Client: The target is proline iminopeptidase from Pseudomonadota: MADRDPLTFGIAQRHLDALRQVFARHATIDQVLIFGSRARGTARPGSDIDLAVVAPQMTDAEFSTLWNEIDALPILFKIDLLHWDRITNPALKDNALRDGRPLGSPAPLQTKTTEHS

The starting binder is: SERRAILEELLEAVEWYAQKPPGDPDTVGFMRRVRRVARAYGILGEPRDASPATFERLAAELRRLLAAQ

Predicted starting complex, target first:
Amino acid sequence: MADRDPLTFGIAQRHLDALRQVFARHATIDQVLIFGSRARGTARPGSDIDLAVVAPQMTDAEFSTLWNEIDALPILFKIDLLHWDRITNPALKDNALRDGRPLGSPAPLQTKTTEHS
Amino acid sequence: SERRAILEELLEAVEWYAQKPPGDPDTVGFMRRVRRVARAYGILGEPRDASPATFERLAAELRRLLAAQ
Repeated sequence: MADRDPLTFGIAQRHLDALRQVFARHATIDQVLIFGSRARGTARPGSDIDLAVVAPQMTDAEFSTLWNEIDALPILFKIDLLHWDRITNPALKDNALRDGRPLGSPAPLQTKTTEHS
Repeated sequence: SERRAILEELLEAVEWYAQKPPGDPDTVGFMRRVRRVARAYGILGEPRDASPATFERLAAELRRLLAAQ
């Protein structure tokens, strides 16, 4: 089996880095989830990137700013960005809950438990 | 290289979207994103529309560019 770049939801690292840099500018974001075909491992070439931001304190105005920042990125794939705390469609929310996975973050991990303290 | 990775990604997606029925609204949105990528990286001419002829020309140009890498 020939290795390509690592499969992180079928998304090249340069795109993940660009997305994370945008998300880092918004302190109201608690977590970003990826869902849909990429989270399920069934993505095809050209599959959308389905994201939900968990941000209970984010205003609609801040979400619009975030959306525009994401939309402006030179990323080939369509990015569907949802505000988790504003989803009113129960089927959509259930799908995201069932499939959702953390997009990943350099946030602190369990490594802080034993060696420093 | 980053240029090669972008060209490979573009070609794969172009070939996938070209299989969609003519007039599929997904192709219009896709071509808008292709134009944004082309502009940001300066790697190919910007496609003008989402017609089947444009997909064919874009795929041929991407193959030519990859072969020259």

Consultant: Every structure and effect described here comes from computational prediction rather than measurement.

Client: The first trial puts isoleucine in place of Ala13, which rests on target Leu76, and histidine in place of Arg32, which forms a salt bridge with target Asp71. What is the predicted consequence for binding?

Consultant: Decline. Ile13 touches target Leu76 and Phe77, while His32 loses the bridge. Binder Arg36 takes up that bridge and Val34 reaches Leu76, but binder Tyr17 loses its hydrogen bond to target Gly46. Either edit could be responsible.

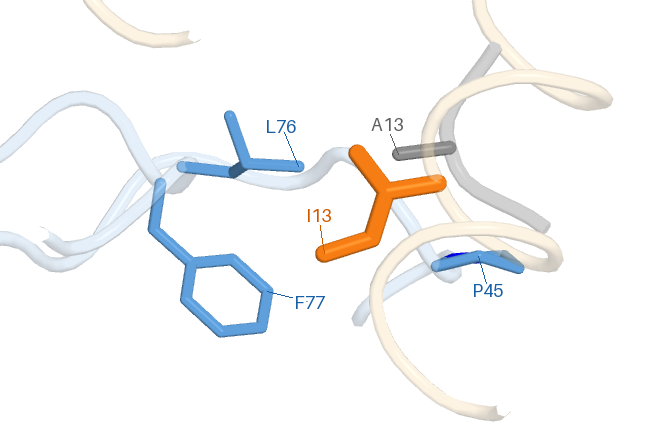
Isoleucine (orange) in place of Ala13 (gray), with target Pro45, Leu76 and Phe77 in blue. Throughout, dashed lines are the polar contacts of just the one model drawn; the text counts only contacts that most of the models share.

Client: How does tyrosine in place of Ala5, which grazes target Arg14, affect the thermodynamic favourability of binding?

Consultant: It is predicted to go down. The ring lies against target Arg4 and Asp5, added contacts that don't explain the loss.

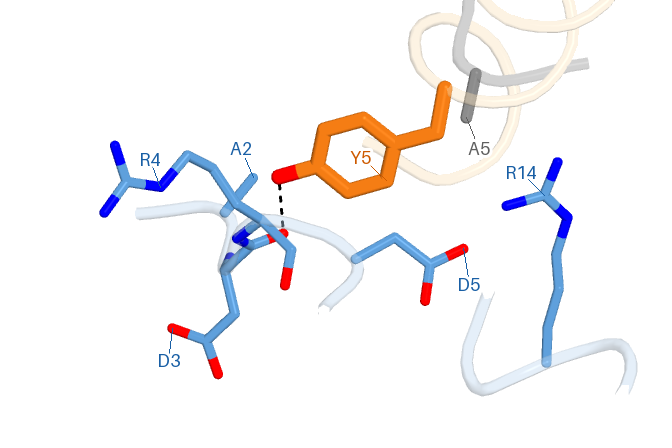
Tyrosine in place of Ala5, with target Arg4, Asp5 and Arg14.

Client: Binder Glu12 touches target Pro45, while Arg36 hydrogen-bonds to the target's Asp71 backbone and leans on Ala72 and Pro74. Could phenylalanine in place of each cost some grip?

Consultant: Yes, the predicted grip loosens greatly, and no reliable binding arrangement emerges. Losing Arg36's hydrogen bond may contribute, as may fitting two bulky rings.

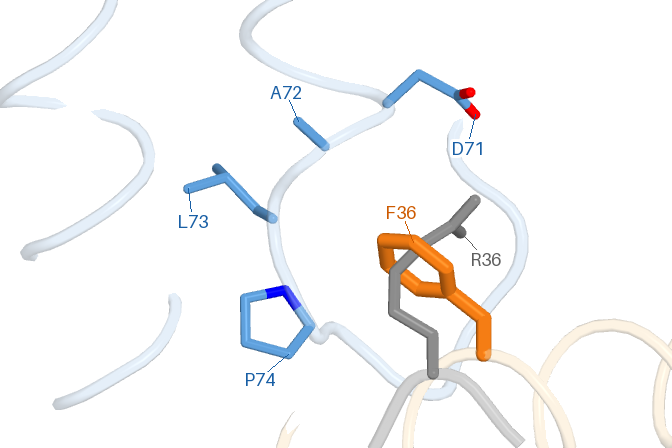
Phenylalanine in place of Arg36, with target Asp71 through Pro74.

Client: What is the prediction for just asparagine in place of that same Arg36?

Consultant: Decline. Asn36 only brushes target Asp71 through Pro74, and is probably too short to keep the backbone hydrogen bond.

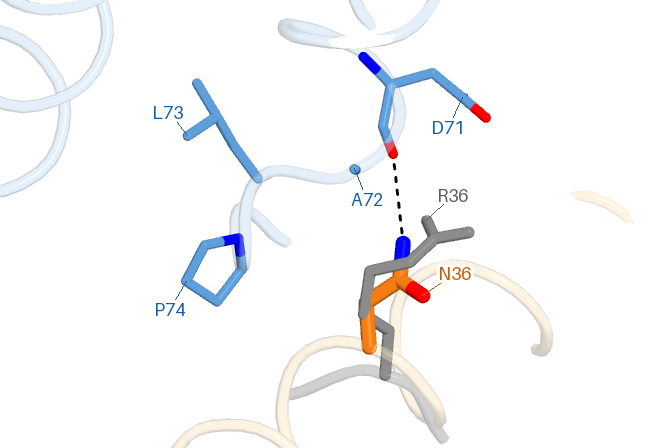
Asparagine in place of Arg36, with target Asp71 through Pro74.

Client: Binder Arg33 hydrogen-bonds to the target's Leu76 backbone and lies along Leu76, Phe77 and Lys78; Ala40 meets target Pro74. How does favourability respond to glutamate in place of Arg33 and serine in place of Ala40?

Consultant: It falls steeply in the prediction, leaving the binder's placement uncertain. Glutamate cannot donate arginine's hydrogen bond, and serine brings polarity to a nonpolar contact, so both are plausible causes.

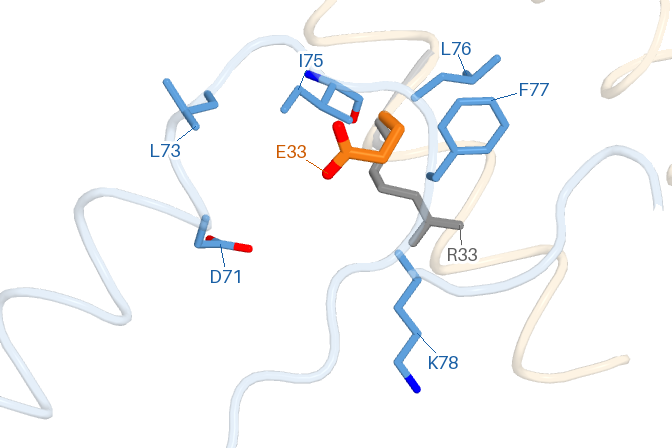
Glutamate in place of Arg33, overlaid on the earlier design's pose, with target Leu76, Phe77 and Lys78.

Client: Could glutamate in place of Arg32, the partner of target Asp71, weaken the hold?

Consultant: No, the modelled hold stays as before. Glu32 makes no lasting contact, suggesting that the salt bridge is dispensable. The starting design remains the baseline.

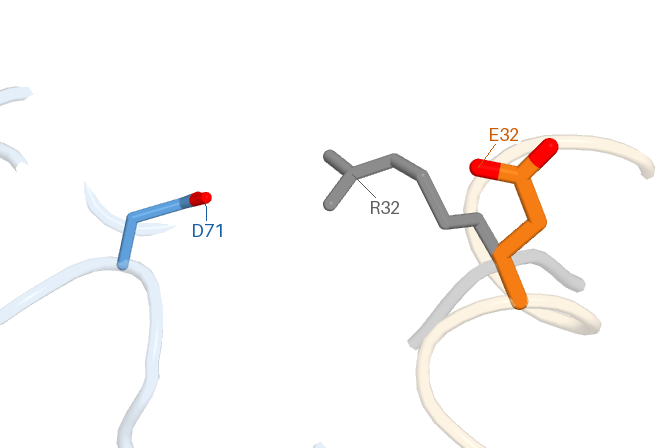
Glutamate in place of Arg32, with target Asp71.

Client: Next come aspartate in place of Ala5, near target Arg14, and lysine in place of Arg36, which contacts target Asp71, Ala72 and Pro74. The predicted consequence?

Consultant: Improvement. Both edits enter the baseline. Asp5 still only grazes Arg14, whereas Lys36 hydrogen-bonds to the backbone of target Asp71 and Leu73. Its charged amine plausibly suits those carbonyl oxygens, though the trial doesn't separate the edits.

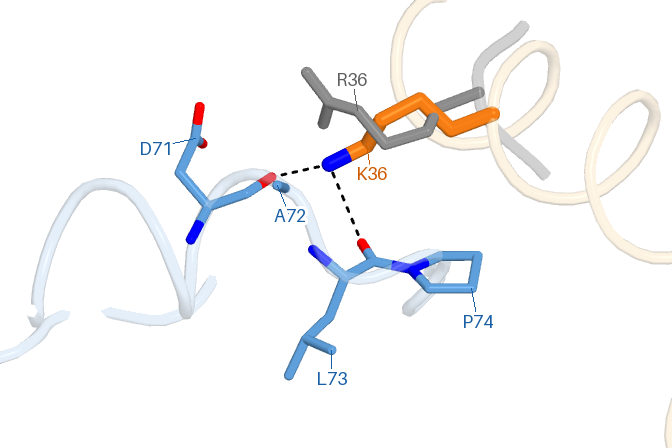
Lysine in place of Arg36, with target Asp71 through Pro74.

Client: Binder Trp16 covers target Arg44, Pro45 and Gly46. What does histidine in its place do to favourability?

Consultant: It is computed to go down. His16 scarcely reaches Arg44 and Pro45, and binder Tyr17 comes off Gly46. The smaller ring probably covers too little of this loop.

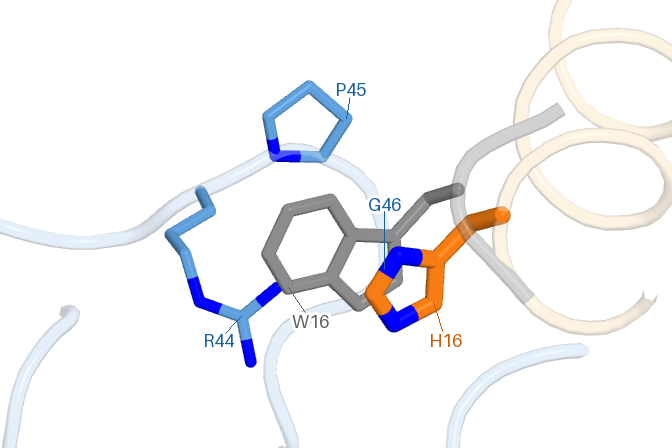
Histidine in place of Trp16, with target Arg44, Pro45 and Gly46.

Client: Could glutamate in place of Ala13, which sits against target Leu76, cost some grip?

Consultant: No, the predicted grip tightens, and this becomes the baseline. Glu13 forms a salt bridge with target Arg44, hydrogen-bonds to the Gly46 backbone and lies against Leu76 and Phe77. Binder Val37 also reaches target Ile75. These gains apparently outweigh binder Trp16 leaving target Pro45 and binder Tyr17 leaving Gly46. Glutamate seems to serve two loops, one with its carboxylate and the other with its carbon stem.

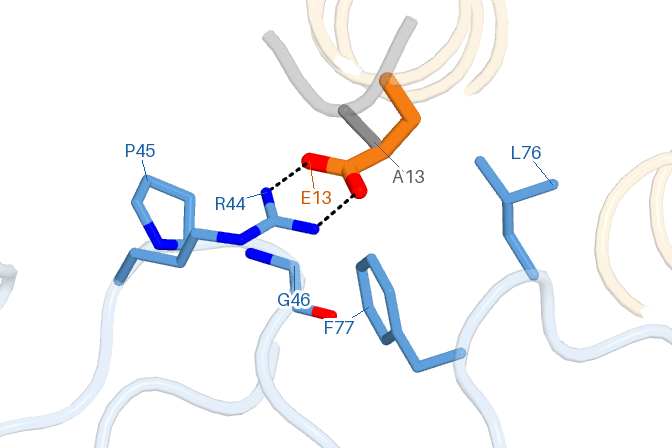
Glutamate in place of Ala13, with target Arg44, Gly46, Leu76 and Phe77.

Client: Binder Glu9 pairs with target Arg14, hydrogen-bonds to His15 and touches Phe77, while Lys36 holds the target backbone. What verdict describes the prediction for glycine in place of Glu9 with valine in place of Lys36?

Consultant: Decline, and a large one, with no dependable placement of the binder. Neither replacement can make those side-chain bonds, and both are poorer helix formers, so either could be to blame.

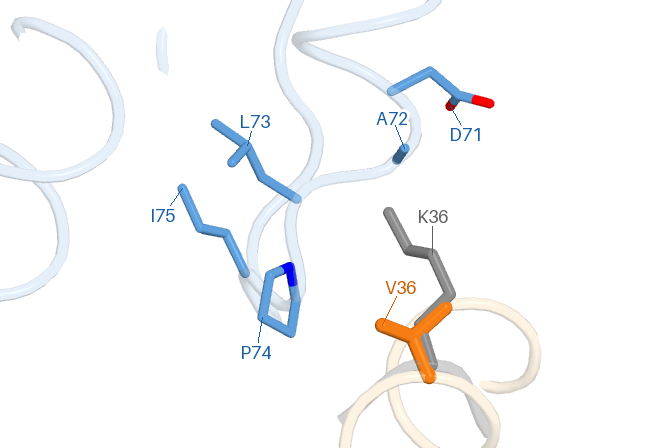
Valine in place of Lys36, overlaid on the earlier design's pose, with target Asp71 through Ile75.

Client: How is favourability affected by histidine in place of Trp16, now resting only on target Arg44, plus alanine in place of Glu56, which has no regular target partner?

Consultant: It is essentially unaffected in the prediction, so the baseline stands. His16 touches and hydrogen-bonds to Arg44, perhaps compensating for its smaller ring. Ala56, on the third helix, stays out of contact.

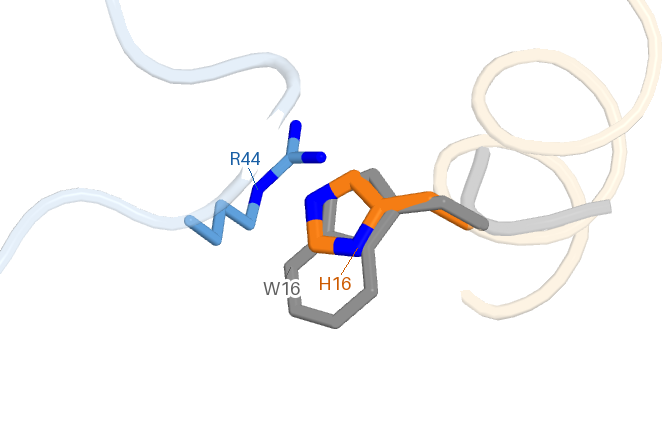
Histidine in place of Trp16, with target Arg44.

Client: Could histidine in place of Trp16 alone loosen the grip, given that contact with target Arg44?

Consultant: No, the expected grip stays as before, and His16 again hydrogen-bonds to Arg44. The same edit is harmful on the earlier baseline, so binder Glu13, by securing this loop, probably makes the large ring less necessary. Trp16 is retained.

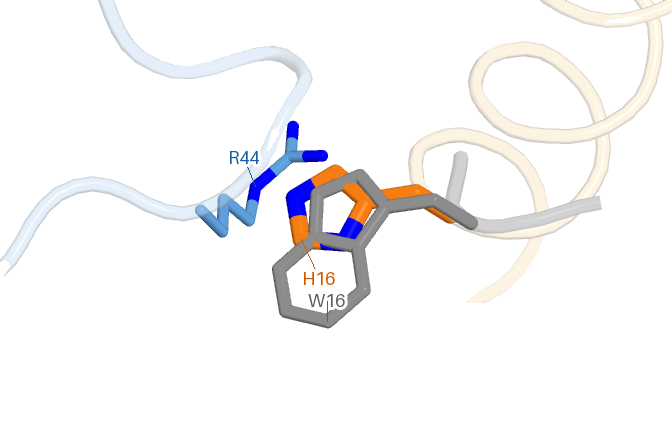
Histidine in place of Trp16, shown with target Arg44.

Client: Binder Tyr41 leans on target Pro74. What effect is predicted for methionine in its place?

Consultant: None. Met41 makes no persistent contact, while binder Glu2 picks up target Arg14. The tyrosine's contact seems to matter little.

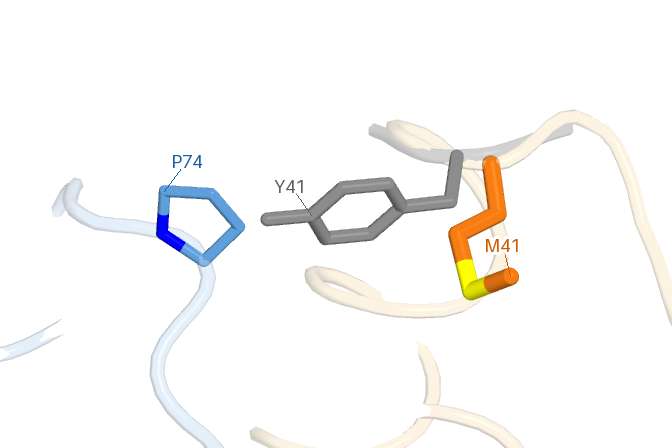
Methionine in place of Tyr41, with target Pro74.

Client: What happens to favourability with glutamine in place of Tyr17, which now just skims target Arg44?

Consultant: It is predicted to drop. Gln17 has no stable contact, and binder Glu13 gains packing against target Gly46. The contacts don't account for this result.

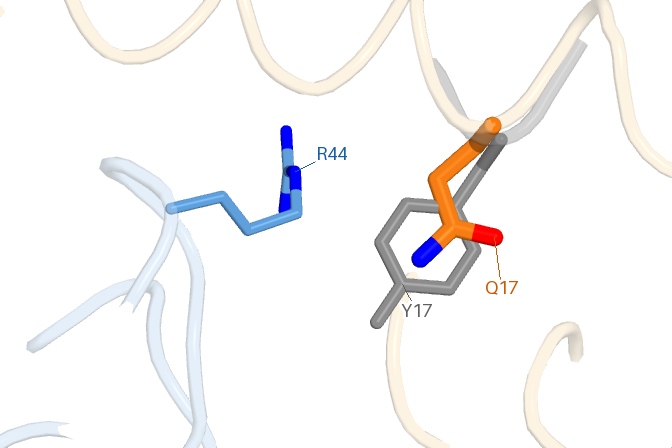
Glutamine in place of Tyr17, with target Arg44.

Client: Could histidine in place of Arg32, still bridged to target Asp71, cost any grip?

Consultant: No, the computed grip holds although the bridge disappears, as with glutamate. That points toward Ile13 as the trouble in the first trial, though the baseline differs.

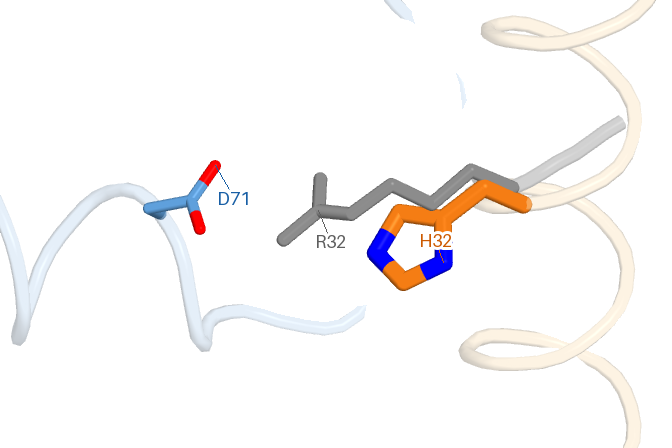
Histidine in place of Arg32, with target Asp71.

Client: And the predicted effect, of histidine in place of Tyr41, beside target Pro74?

Consultant: None. His41 lets go of Pro74. Binder Glu13 and Trp16 gain contacts with target Pro45 while losing their respective salt bridge and packing with Arg44, possibly an even trade.

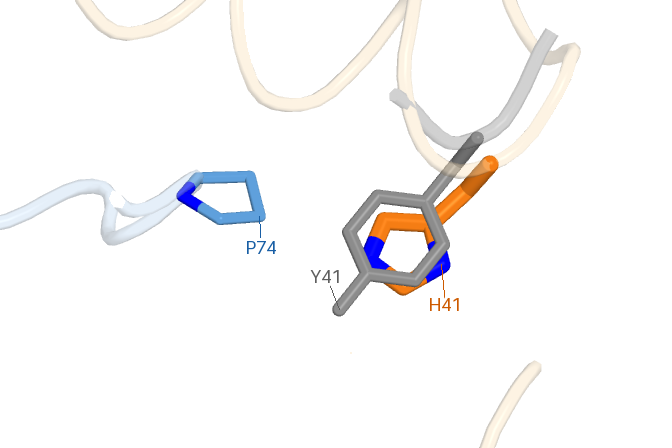
Histidine in place of Tyr41, with target Pro74.

Client: How does favourability change with proline in place of Lys36, bonded to target Asp71 and Leu73, and alanine in place of Tyr41, on target Pro74?

Consultant: It goes down sharply in the prediction. Neither new residue keeps a contact. Proline is the likelier cause, since it removes those hydrogen bonds and can distort the second helix, while position 41 tolerates other replacements.

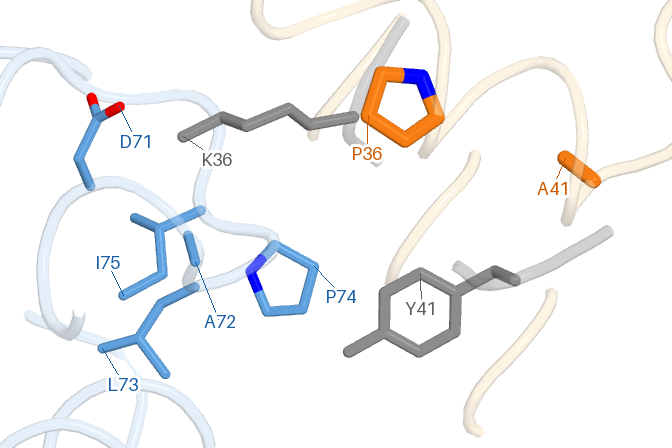
Proline in place of Lys36 and alanine in place of Tyr41, with target Asp71 through Ile75.

Client: Could threonine in place of Asp5, at the fringe of target Arg14, weaken the hold?

Consultant: No, the modelled hold is about the same, and Thr5 is equally peripheral. A negative charge seems unnecessary here, hinting that Lys36 drives the earlier paired gain.

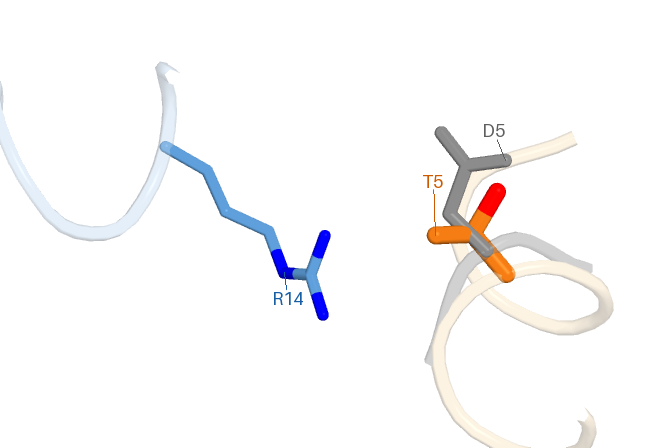
Threonine in place of Asp5, with target Arg14.

Client: Which design is best overall?

Consultant: The one with aspartate in place of Ala5, glutamate in place of Ala13 and lysine in place of Arg36. It has a confidently modelled interface and is predicted to bind far better than the start: SERRDILEELLEEVEWYAQKPPGDPDTVGFMRRVRKVARAYGILGEPRDASPATFERLAAELRRLLAAQ

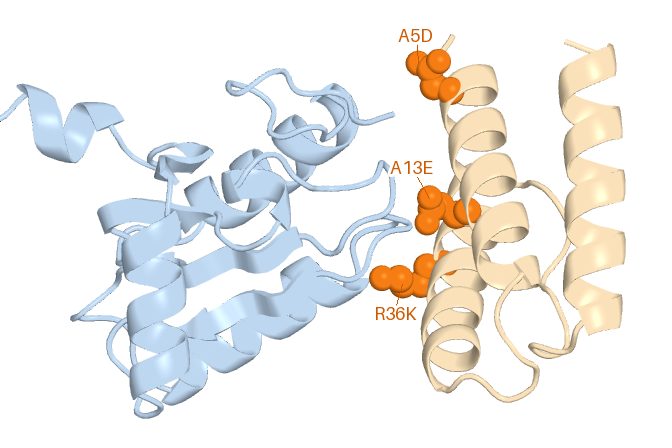
The final complex, with the target pale blue, the binder pale orange and side chains that differ from the start as orange spheres.

Client: What does this target want from a binder?

Consultant: The predictions favour nonpolar packing around the target's Pro74 to Phe77 loop, flanked by polar side chains long enough to reach its backbone. Binder Leu10, Phe30, Val37 and Ala40 supply that packing, though none is tested alone.

On the first helix, they favour glutamate at 13 for target Arg44 and Gly46, tyrosine at 17, and tryptophan at 16, where histidine also serves once Glu13 is present. On the second, they favour a long, positively charged hydrogen-bond donor at 36, with lysine in the best design. Binder Glu9, facing target Arg14 and His15, and binder Arg33, bonded to target Leu76, look worth keeping, although the evidence comes from paired edits.

Binder positions 32 and 41 are forgiving. The predictions argue against tyrosine at 5, glutamine at 17, probably isoleucine at 13, and short, nonpolar or helix-breaking residues at 36, where only asparagine is tested alone.